# Fitting an antibody Fv to the helices of a bacterial globin

The target was a globin domain-containing protein from Sulfurimonadaceae: MIPEEHFKNLQKSAPKVAENIHEITERTFTLLFDAHPELKVLFKDVSREYPREFGSAVLALSSLIDRPDKLQLFAVKFKAMHPSVSPEAFGFMFEALLRAMKQVMGLKALPKAINAWDAAITHFREHYL

The starting antibody Fv was: VH: QVQLLESGAVLARPGTSVKISCKASGFTLTDYDMHWVKQRPGQGLEWIGGNNADDGSTMYDPKFQGRVTITADTSTSTVFMELSSLRSEDTAVYYCARDDHARFDYWGQGTLVTVSS VL: DIQMTQSPSSLSASVGDRVTITCKASQDVYSQLSWYQQKPEKAPKSLIYYSFLLDDGVPSRFSGSGSGTDYTLTISSLQPEDFATYYCLQLFSSIPTFGGGTKVEIK

Folding the sequences together gives this model.
């Protein structure tokens, strides 16, 4: 599990991330493909709705991080959405996500909130992916 | 064991106020958001508002803004909903519900408020 | 706020039938959608959250699916205890909203 301080900050920031989730996910893939154009091929089979589906996954993390059995079921579904994505590529994608959160939320992106999302993402990557 | 126990049925006249309670047990009230949900006889569920007892923040459906006040007393682990300027359409069952940030996982038994002249 | 259109409003079915109930949101709710069962004179009971995750103790004949604006609750083989009214709820926006409900009645 993640530290309680991060869990509380994750929960408090989740509504603000949800308010901005459309822009955050669109920006994530812009940043990802700008930095790693070779990764576009891994996403050529996904629908035009994929940024929104990724947004759903991001928000699910805040709801499920304290529920290992449900987070595991979610992780299976998440990996099935990305059958060709390597662990290294997931790392680039989540790095782009955190950068997108900072850019889109601007002054609303409190360091405590970003650190909490980083902790949750890291936990998810290390234990479920 | 998580339990939400609501106060008893109320018979009220139009234009008066009612305050109903929801006593929580088996969990720490400040760890969850608490919500109130209205259901008129034979009708669906309608969200009224919610409260976070940790920071005291509240949110209300605009349809109830100005007539509803949701408060919490952490020392008694109790959430309250006060509805003022009662009308006949306020006749309903009022549920409290716990929000674990994913869904409403536990519900009170419901409080019937009857508004009649 | 986000409107949740639930259909059908009612249906009649027999024990053993496959039942499908849908909720359509007026905008993306990012799978922050839950399903509730309510029997007469009783409080609602949580069945499914985050579109597809079963609550503890919910029988495996219940399943949920969907994403974006379109969500579905399915009962694979209806049992006598499943005759009830079902509601969806979105928790994506700051103002949660319920669907109008689907009453499942015995044929």
């Amino acid at each position: 599990m993640i530290p309680e301080e991060h869990f509380k900050n994750l929960q408090k920031s989740a509504p603000k991330v949800a308010e901005n989730i459309h822009e955050i996910t669109e920006r994530t893939f812009t940043l990802l493909f700008d930095a790693h154009p070779e990764l576009k091929v891994l996403f050529k089979d996904v629908s035009r709705e994929y940024p929104r589906e990724f947004g759903s996954a991001v928000l699910a993390l805040s709801s499920l991080i304290d529920r290992p059995d449900k987070l595991q079921l979610f992780a299976v579904k998440f990996k099935a959405m990305h059958p060709s994505v390597s662990p290294e590529a997931f790392g680039f994608m989540f790095e782009a996500l955190l950068r997108a959160m900072k850019q889109v939320m601007g002054l609303k992106a409190l360091p405590k909130a970003i650190n909490a999302w980083d902790a949750a993402i890291t936990h998810f990557r290390e234990h479920y992916l | 064991q998580v339990q939400l126990l609501e106060s008893g049925a109320v018979l009220a006249r139009p234009g008066t106020s009612v305050k109903i309670s929801c006593k929580a047990s088996g969990f720490t009230l400040t760890d969850y958001d608490m919500h109130w949900v209205k259901q008129r006889p034979g009708q669906g569920l309608e969200w009224i508002g919610g409260n976070n007892a940790d920071d005291g923040s509240t949110m209300y459906d605009p349809k109830f803004q100005g007539r509803v006040t949701i408060t919490a007393d952490t020392s008694t682990s109790t959430v309250f909903m006060e509805l003022s300027s009662l009308r006949s359409e306020d006749t309903a069952v009022y549920y409290c519900a716990r929000d674990d940030h994913a869904r409403f996982d536990y519900w009170g038994q419901g409080t019937l408020v009857t508004v009649s002249s | 706020d986000i409107q949740m259109t639930q259909s059908p409003s009612s249906l009649s079915a027999s024990v053993g039938d496959r039942v499908t109930i849908t909720c359509k949101a007026s905008q993306d709710v990012y799978s922050q959608l839950s399903w509730y069962q309510q029997k007469p004179e009783k409080a609602p009971k949580s069945l499914i959250y985050y579109s597809f995750l079963l609550d503890d103790g919910v029988p495996s004949r219940f399943s949920g699916s969907g994403s974006g604006t379109d969500y579905t609750l399915t009962i694979s083989s209806l049992q006598p205890e499943d005759f009830a009214t079902y509601y969806c709820l979105q928790l994506f926006s700051s103002i949660p909203t319920f669907g109008g409900g689907t009453k499942v009645e015995i044929k």

Residues are numbered sequentially along each chain, without an antibody numbering scheme. The site lay mostly on helices. Light-chain Y30 and F92 covered a patch around target I21 and L59, light-chain Y50 sat over target A60, and light-chain F52 and L53 reached a second patch that included target L64, L73 and F74. Heavy-chain CDR-H3 met a more polar surface formed by target Q11, S63 and R67.

All structures and binding outcomes here were predicted by a computer model of the interface, and none was measured. Each candidate was built from, and compared with, the best design so far, called the template.

## CDR-L2 and the heavy-chain polar contacts

The first candidate combined heavy-chain D54N with light-chain L54R, and predicted affinity fell sharply. Heavy-chain D54, in CDR-H2, had formed a salt bridge with target K12, while light-chain L54, in CDR-L2, had made a backbone hydrogen bond to target K70. The model could not place the mutant reliably, so its contacts were unknown. Removing an acid beside one lysine and adding a base near another might both have been costly.

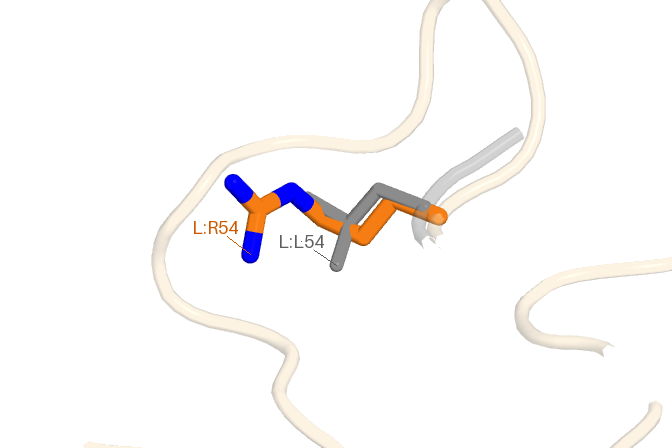
Light-chain L54R, with the old side chain gray and the new one orange; target residues, blue in the close-ups, are too distant to appear here. These views use one predicted model apiece and draw its polar contacts as dashes; the text goes by what most predictions agree on, which may be fewer bonds.

Heavy-chain H101S with light-chain Y50A had a strongly negative predicted effect. Heavy-chain H101 had lain against target Q11 and hydrogen-bonded to it, with a backbone hydrogen bond to target S63 as well. Light-chain Y50 had covered target A60 and bonded to the backbone of target S56 and A60. No dependable pose emerged, plausibly because the small replacements left gaps in the interface.

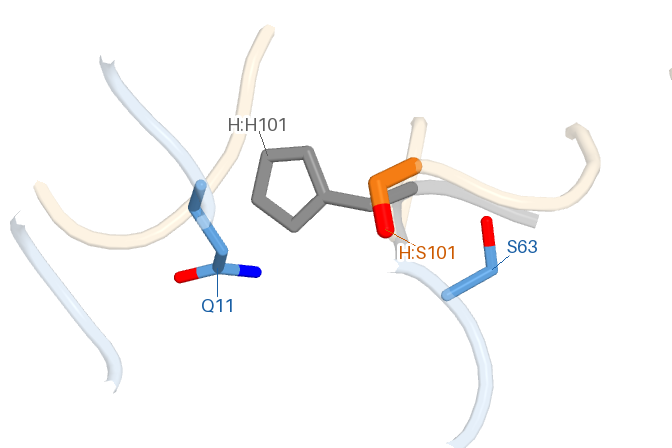
Heavy-chain H101S beside target Q11 and S63.

With light-chain L54K alone, predicted binding was unchanged, and the starting design remained the template. Lysine kept the backbone hydrogen bond to target K70, as expected of a contact that needs no particular side chain. A positive charge was therefore tolerated here, which weakened the case against L54R in the first candidate.

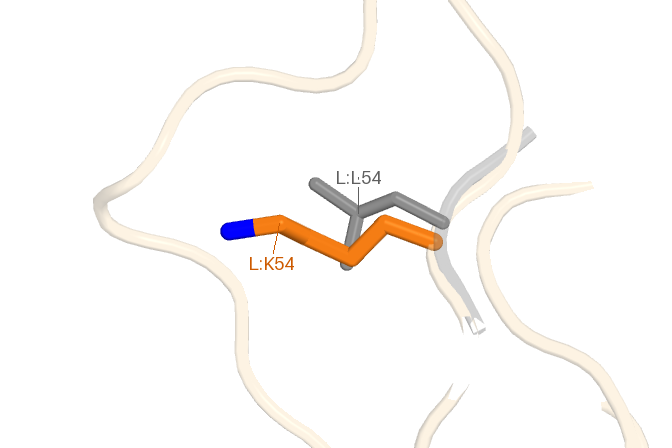
Light-chain L54K, with no target residue near enough to be drawn.

Pairing light-chain F52D and L53W greatly reduced predicted binding. Light-chain F52 had rested on target F74 and K77, and its neighbour L53 had fitted among target L64, K70 and L73. The mutant's position was uncertain. Aspartate probably made a poor substitute for a nonpolar ring, and tryptophan may have been too bulky, but the two effects could not be separated.

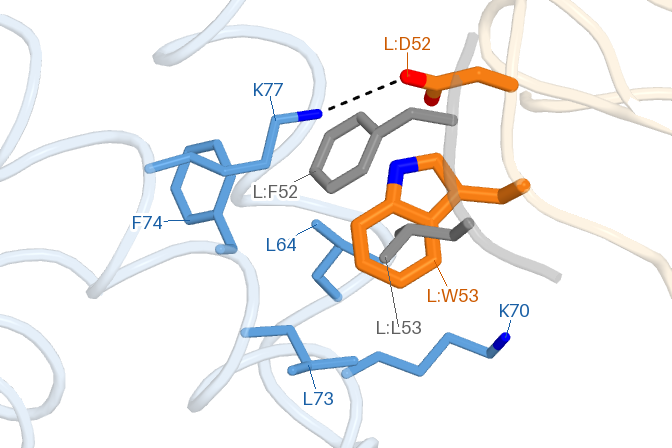
Light-chain F52D and L53W with target L64, K70, L73, F74 and K77.

## CDR-L1, CDR-H3 and the rim near target K70

Light-chain Y30H and S31N, both in CDR-L1, together caused a steep fall in predicted affinity. Light-chain Y30 had spread across target I21, R52, G55, S56 and L59 and made a backbone hydrogen bond to S56, which light-chain S31 only grazed. The model found no convincing arrangement for this complex. Loss of the broad tyrosine contact seemed the likelier cause, although crowding by asparagine remained possible.

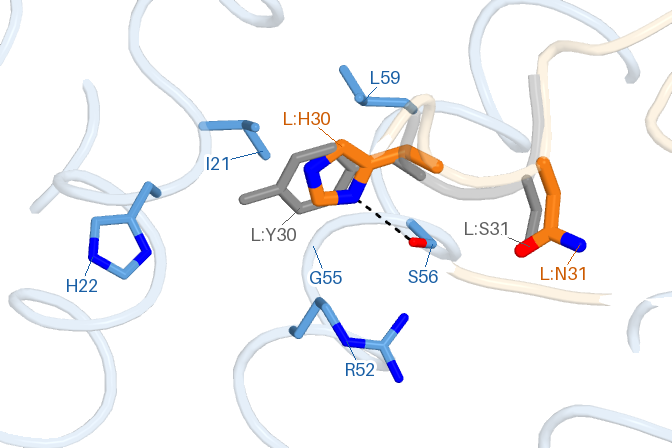
Light-chain Y30H and S31N against target I21, H22, R52, G55, S56 and L59.

Heavy-chain H101R improved predicted binding, and this candidate became the template. Arginine preserved the histidine's contacts with target Q11 and S63 and added a salt bridge to target D66. It also brought a positive charge close to target R67, but reaching the acid apparently outweighed that repulsion. The serine tried earlier had offered neither the length nor the charge for such a bridge.

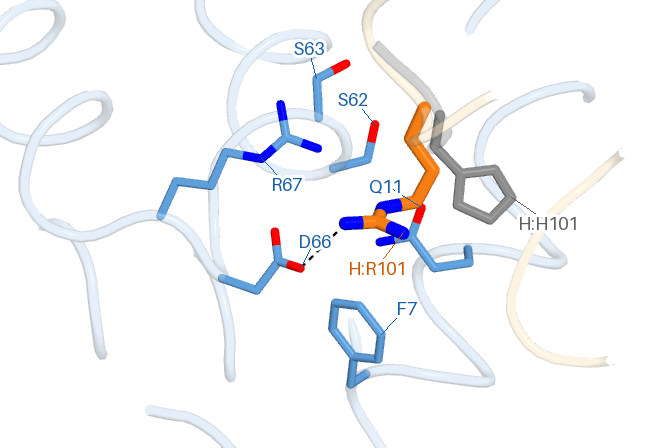
Heavy-chain H101R among target F7, Q11, S62, S63, D66 and R67.

For heavy-chain F104L with light-chain Q32K, the predicted effect was negative, and the pair was set aside. Heavy-chain position 104, in CDR-H3, had no persistent target contact with either side chain. Light-chain K32, like the glutamine before it, only brushed target L59 and S63, while light-chain Y50 gained a contact with L59. These contacts did not explain the loss.

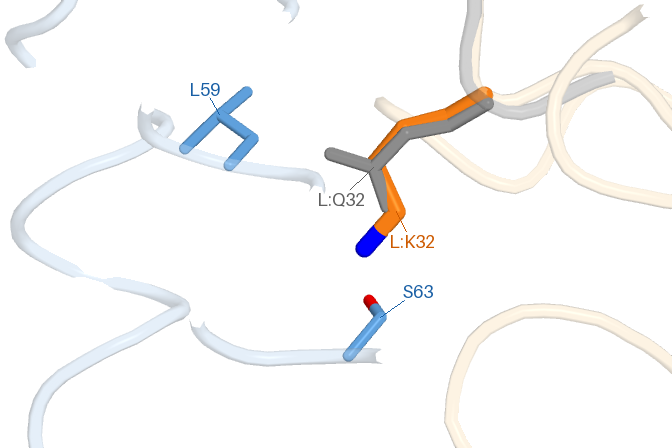
Light-chain Q32K near target L59 and S63.

When heavy-chain F104L was combined with light-chain D56N, predicted binding stayed about level, so the template was retained. The heavy-chain leucine again made no lasting contact. Light-chain D56, in CDR-L2, had formed a salt bridge with target K70 while lying near the like charge of target D69; asparagine merely skimmed K70. Losing an attraction and a repulsion together may have left little net change.

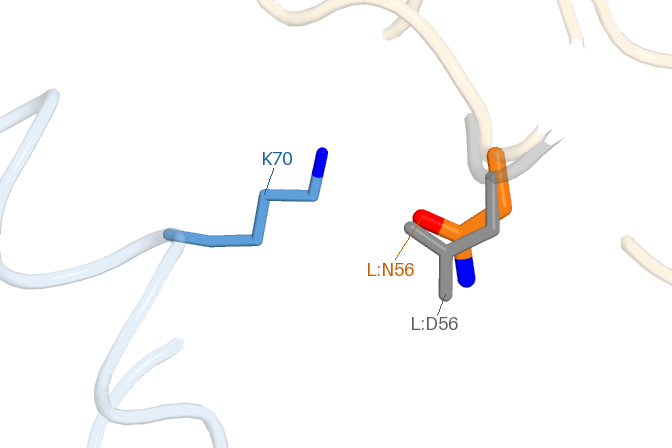
Light-chain D56N beside target K70.

The next candidate joined heavy-chain A102V to light-chain Q32K. Predicted affinity rose, and both mutations entered the template. Where the CDR-H3 alanine had scarcely reached target S63 and R67, valine pressed against S63. Light-chain K32 now lay along target L59 and hydrogen-bonded to S63. Elsewhere, heavy-chain R101 lost its backbone bond to target S63, and light-chain D56 was no longer close to target D69. Since the same lysine had hardly engaged before, valine may have helped to seat it, although neither mutation was tested alone.

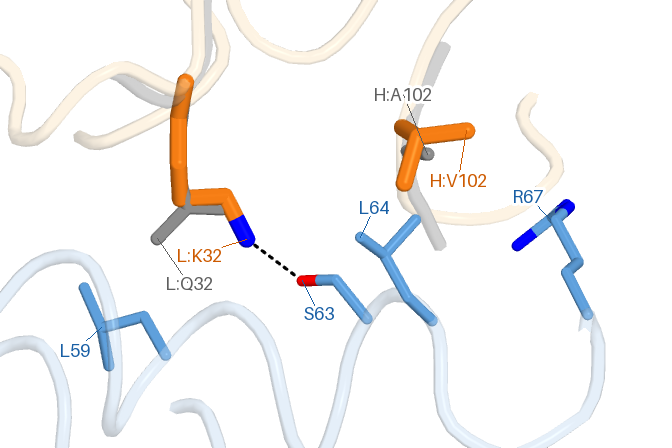
Heavy-chain A102V and light-chain Q32K with target L59, S63, L64 and R67.

Light-chain S31G with D56Y had a positive predicted effect, and both were carried forward. Glycine touched target S56 as lightly as serine had, while tyrosine gave up the salt bridge to target K70 and found no stable partner. The contacts offered no reason for the gain. Glycine might have eased the CDR-L1 backbone, but that remained conjecture.

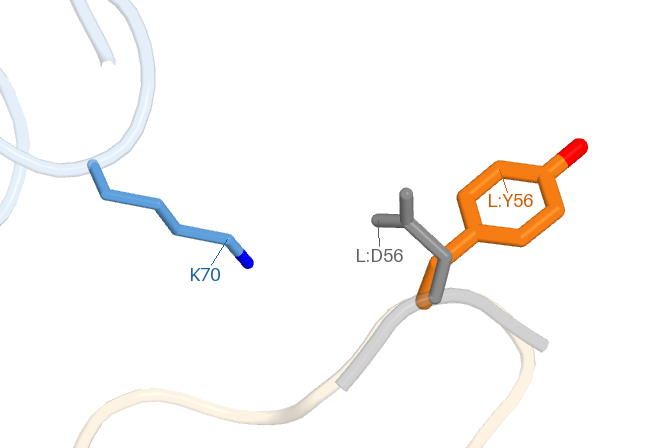
Light-chain D56Y with target K70.

## The light-chain aromatic contacts

Light-chain F52L reduced predicted binding and was not kept. Leucine still met target K77 but lost the phenylalanine's contact with target F74, and a new contact between light-chain Y50 and target L59 evidently did not compensate. This single mutation suggested that nonpolar character was insufficient without the reach or flat face of a ring.

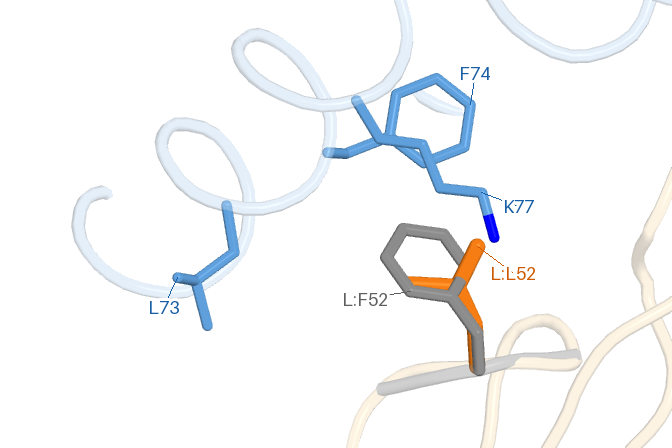
Light-chain F52L facing target L73, F74 and K77.

With light-chain Y50Q and F92W, predicted affinity dropped far below that of the template. Light-chain Y50 had by then been lying against target A60, S63 and F74, still bonded to the target backbone, and light-chain F92, in CDR-L3, had covered target A18, I21 and L59. No trustworthy pose was obtained. Glutamine removed an aromatic surface and tryptophan enlarged one, and either could have spoiled the fit.

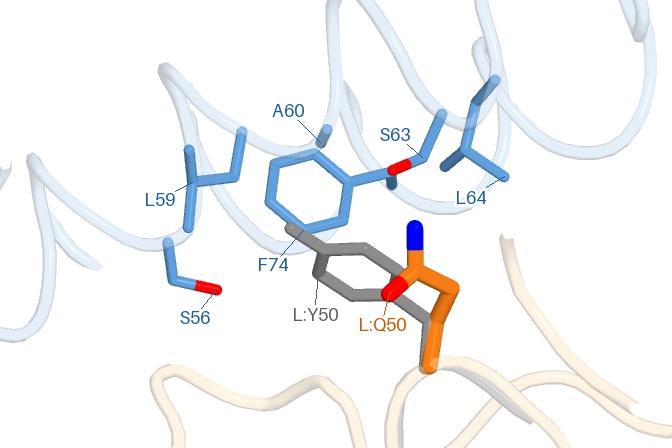
Light-chain Y50Q, laid onto the earlier design's pose, with target S56, L59, A60, S63, L64 and F74.

Light-chain K32R with F52V had a large negative predicted effect, leaving the template as it was. Arginine reproduced the lysine's contacts with target L59 and S63. Valine, however, held neither target F74 nor K77, and light-chain L53 lost its contact with target L73. Together with F52L, this pointed to the shrinking side chain at light-chain position 52, without excluding a cost from arginine.

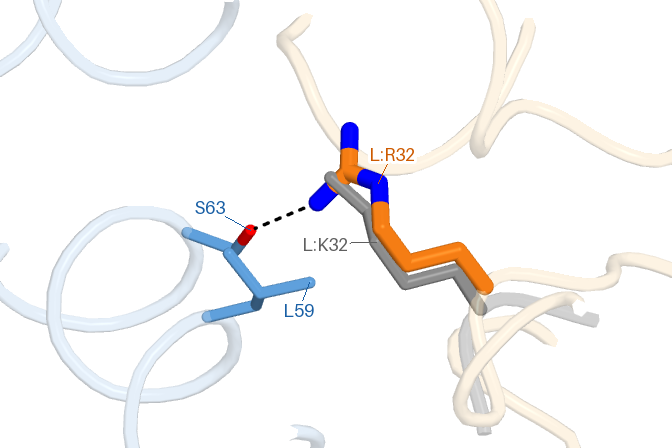
Light-chain K32R beside target L59 and S63.

Light-chain Y50F left predicted binding essentially unchanged, and tyrosine stayed. Without the hydroxyl, the hydrogen bonds to the backbone of target S56 and A60 disappeared, and light-chain K32 also lost its bond to target S63. The ring still covered target A60, S63 and F74 and now reached L59. Ring packing thus appeared to matter more than the hydroxyl, consistent with the candidates that carried alanine or glutamine here.

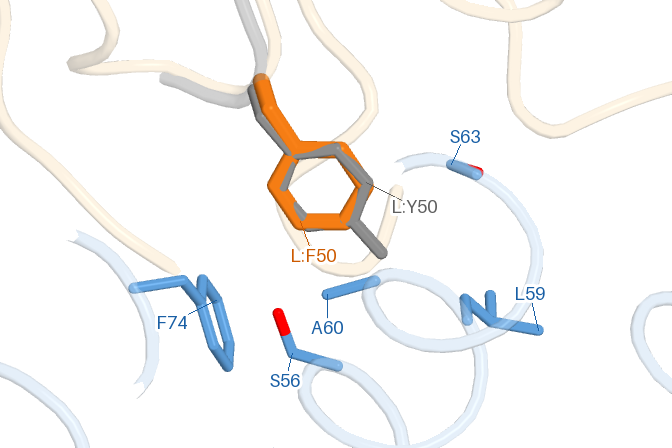
Light-chain Y50F with target S56, L59, A60, S63 and F74.

## The interface as a whole

The best design carried heavy-chain H101R and A102V with light-chain S31G, Q32K and D56Y: VH: QVQLLESGAVLARPGTSVKISCKASGFTLTDYDMHWVKQRPGQGLEWIGGNNADDGSTMYDPKFQGRVTITADTSTSTVFMELSSLRSEDTAVYYCARDDRVRFDYWGQGTLVTVSS VL: DIQMTQSPSSLSASVGDRVTITCKASQDVYGKLSWYQQKPEKAPKSLIYYSFLLDYGVPSRFSGSGSGTDYTLTISSLQPEDFATYYCLQLFSSIPTFGGGTKVEIK

Its predicted binding was greatly improved over the start, and its interface was modelled with confidence. Heavy-chain V102 touched both target S63 and R67, and light-chain framework residue Y49 rested on target K70. The original salt bridge between heavy-chain D54 and target K12 was no longer among the contacts.

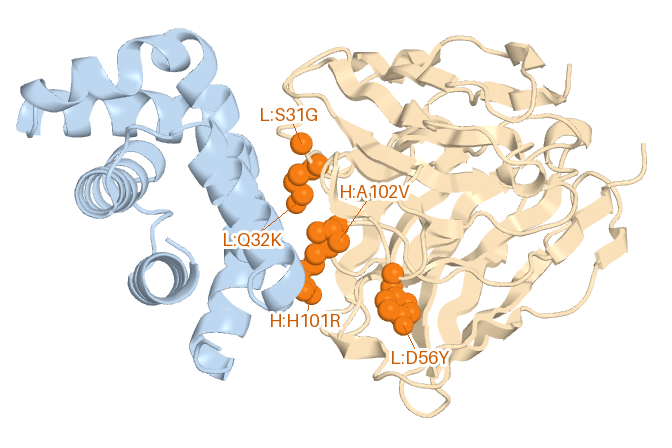
The final complex, with the target pale blue, the binder pale orange and the side chains that differ from the start shown as orange spheres.

The predictions favored a light chain that laid aromatic rings across the target's helices. The clearest cases were light-chain F52 against target F74 and K77, and either tyrosine or phenylalanine at light-chain position 50. Light-chain Y30, L53 and F92 completed this surface, although each was mutated only as part of a pair.

On the polar side, the predictions favored arginine at heavy-chain position 101, spanning target Q11 and D66, and the combination of heavy-chain V102 and light-chain K32 around target S63. Salt bridges from heavy-chain D100 to target R67 and from light-chain D28 to target R52 persisted but were never tested. Light-chain position 54 accepted lysine, and light-chain G31 and Y56 were favored together for reasons the contacts did not reveal. The main thing to avoid was replacing the contacting light-chain aromatics with smaller or more polar side chains, since every candidate that did so lost predicted affinity.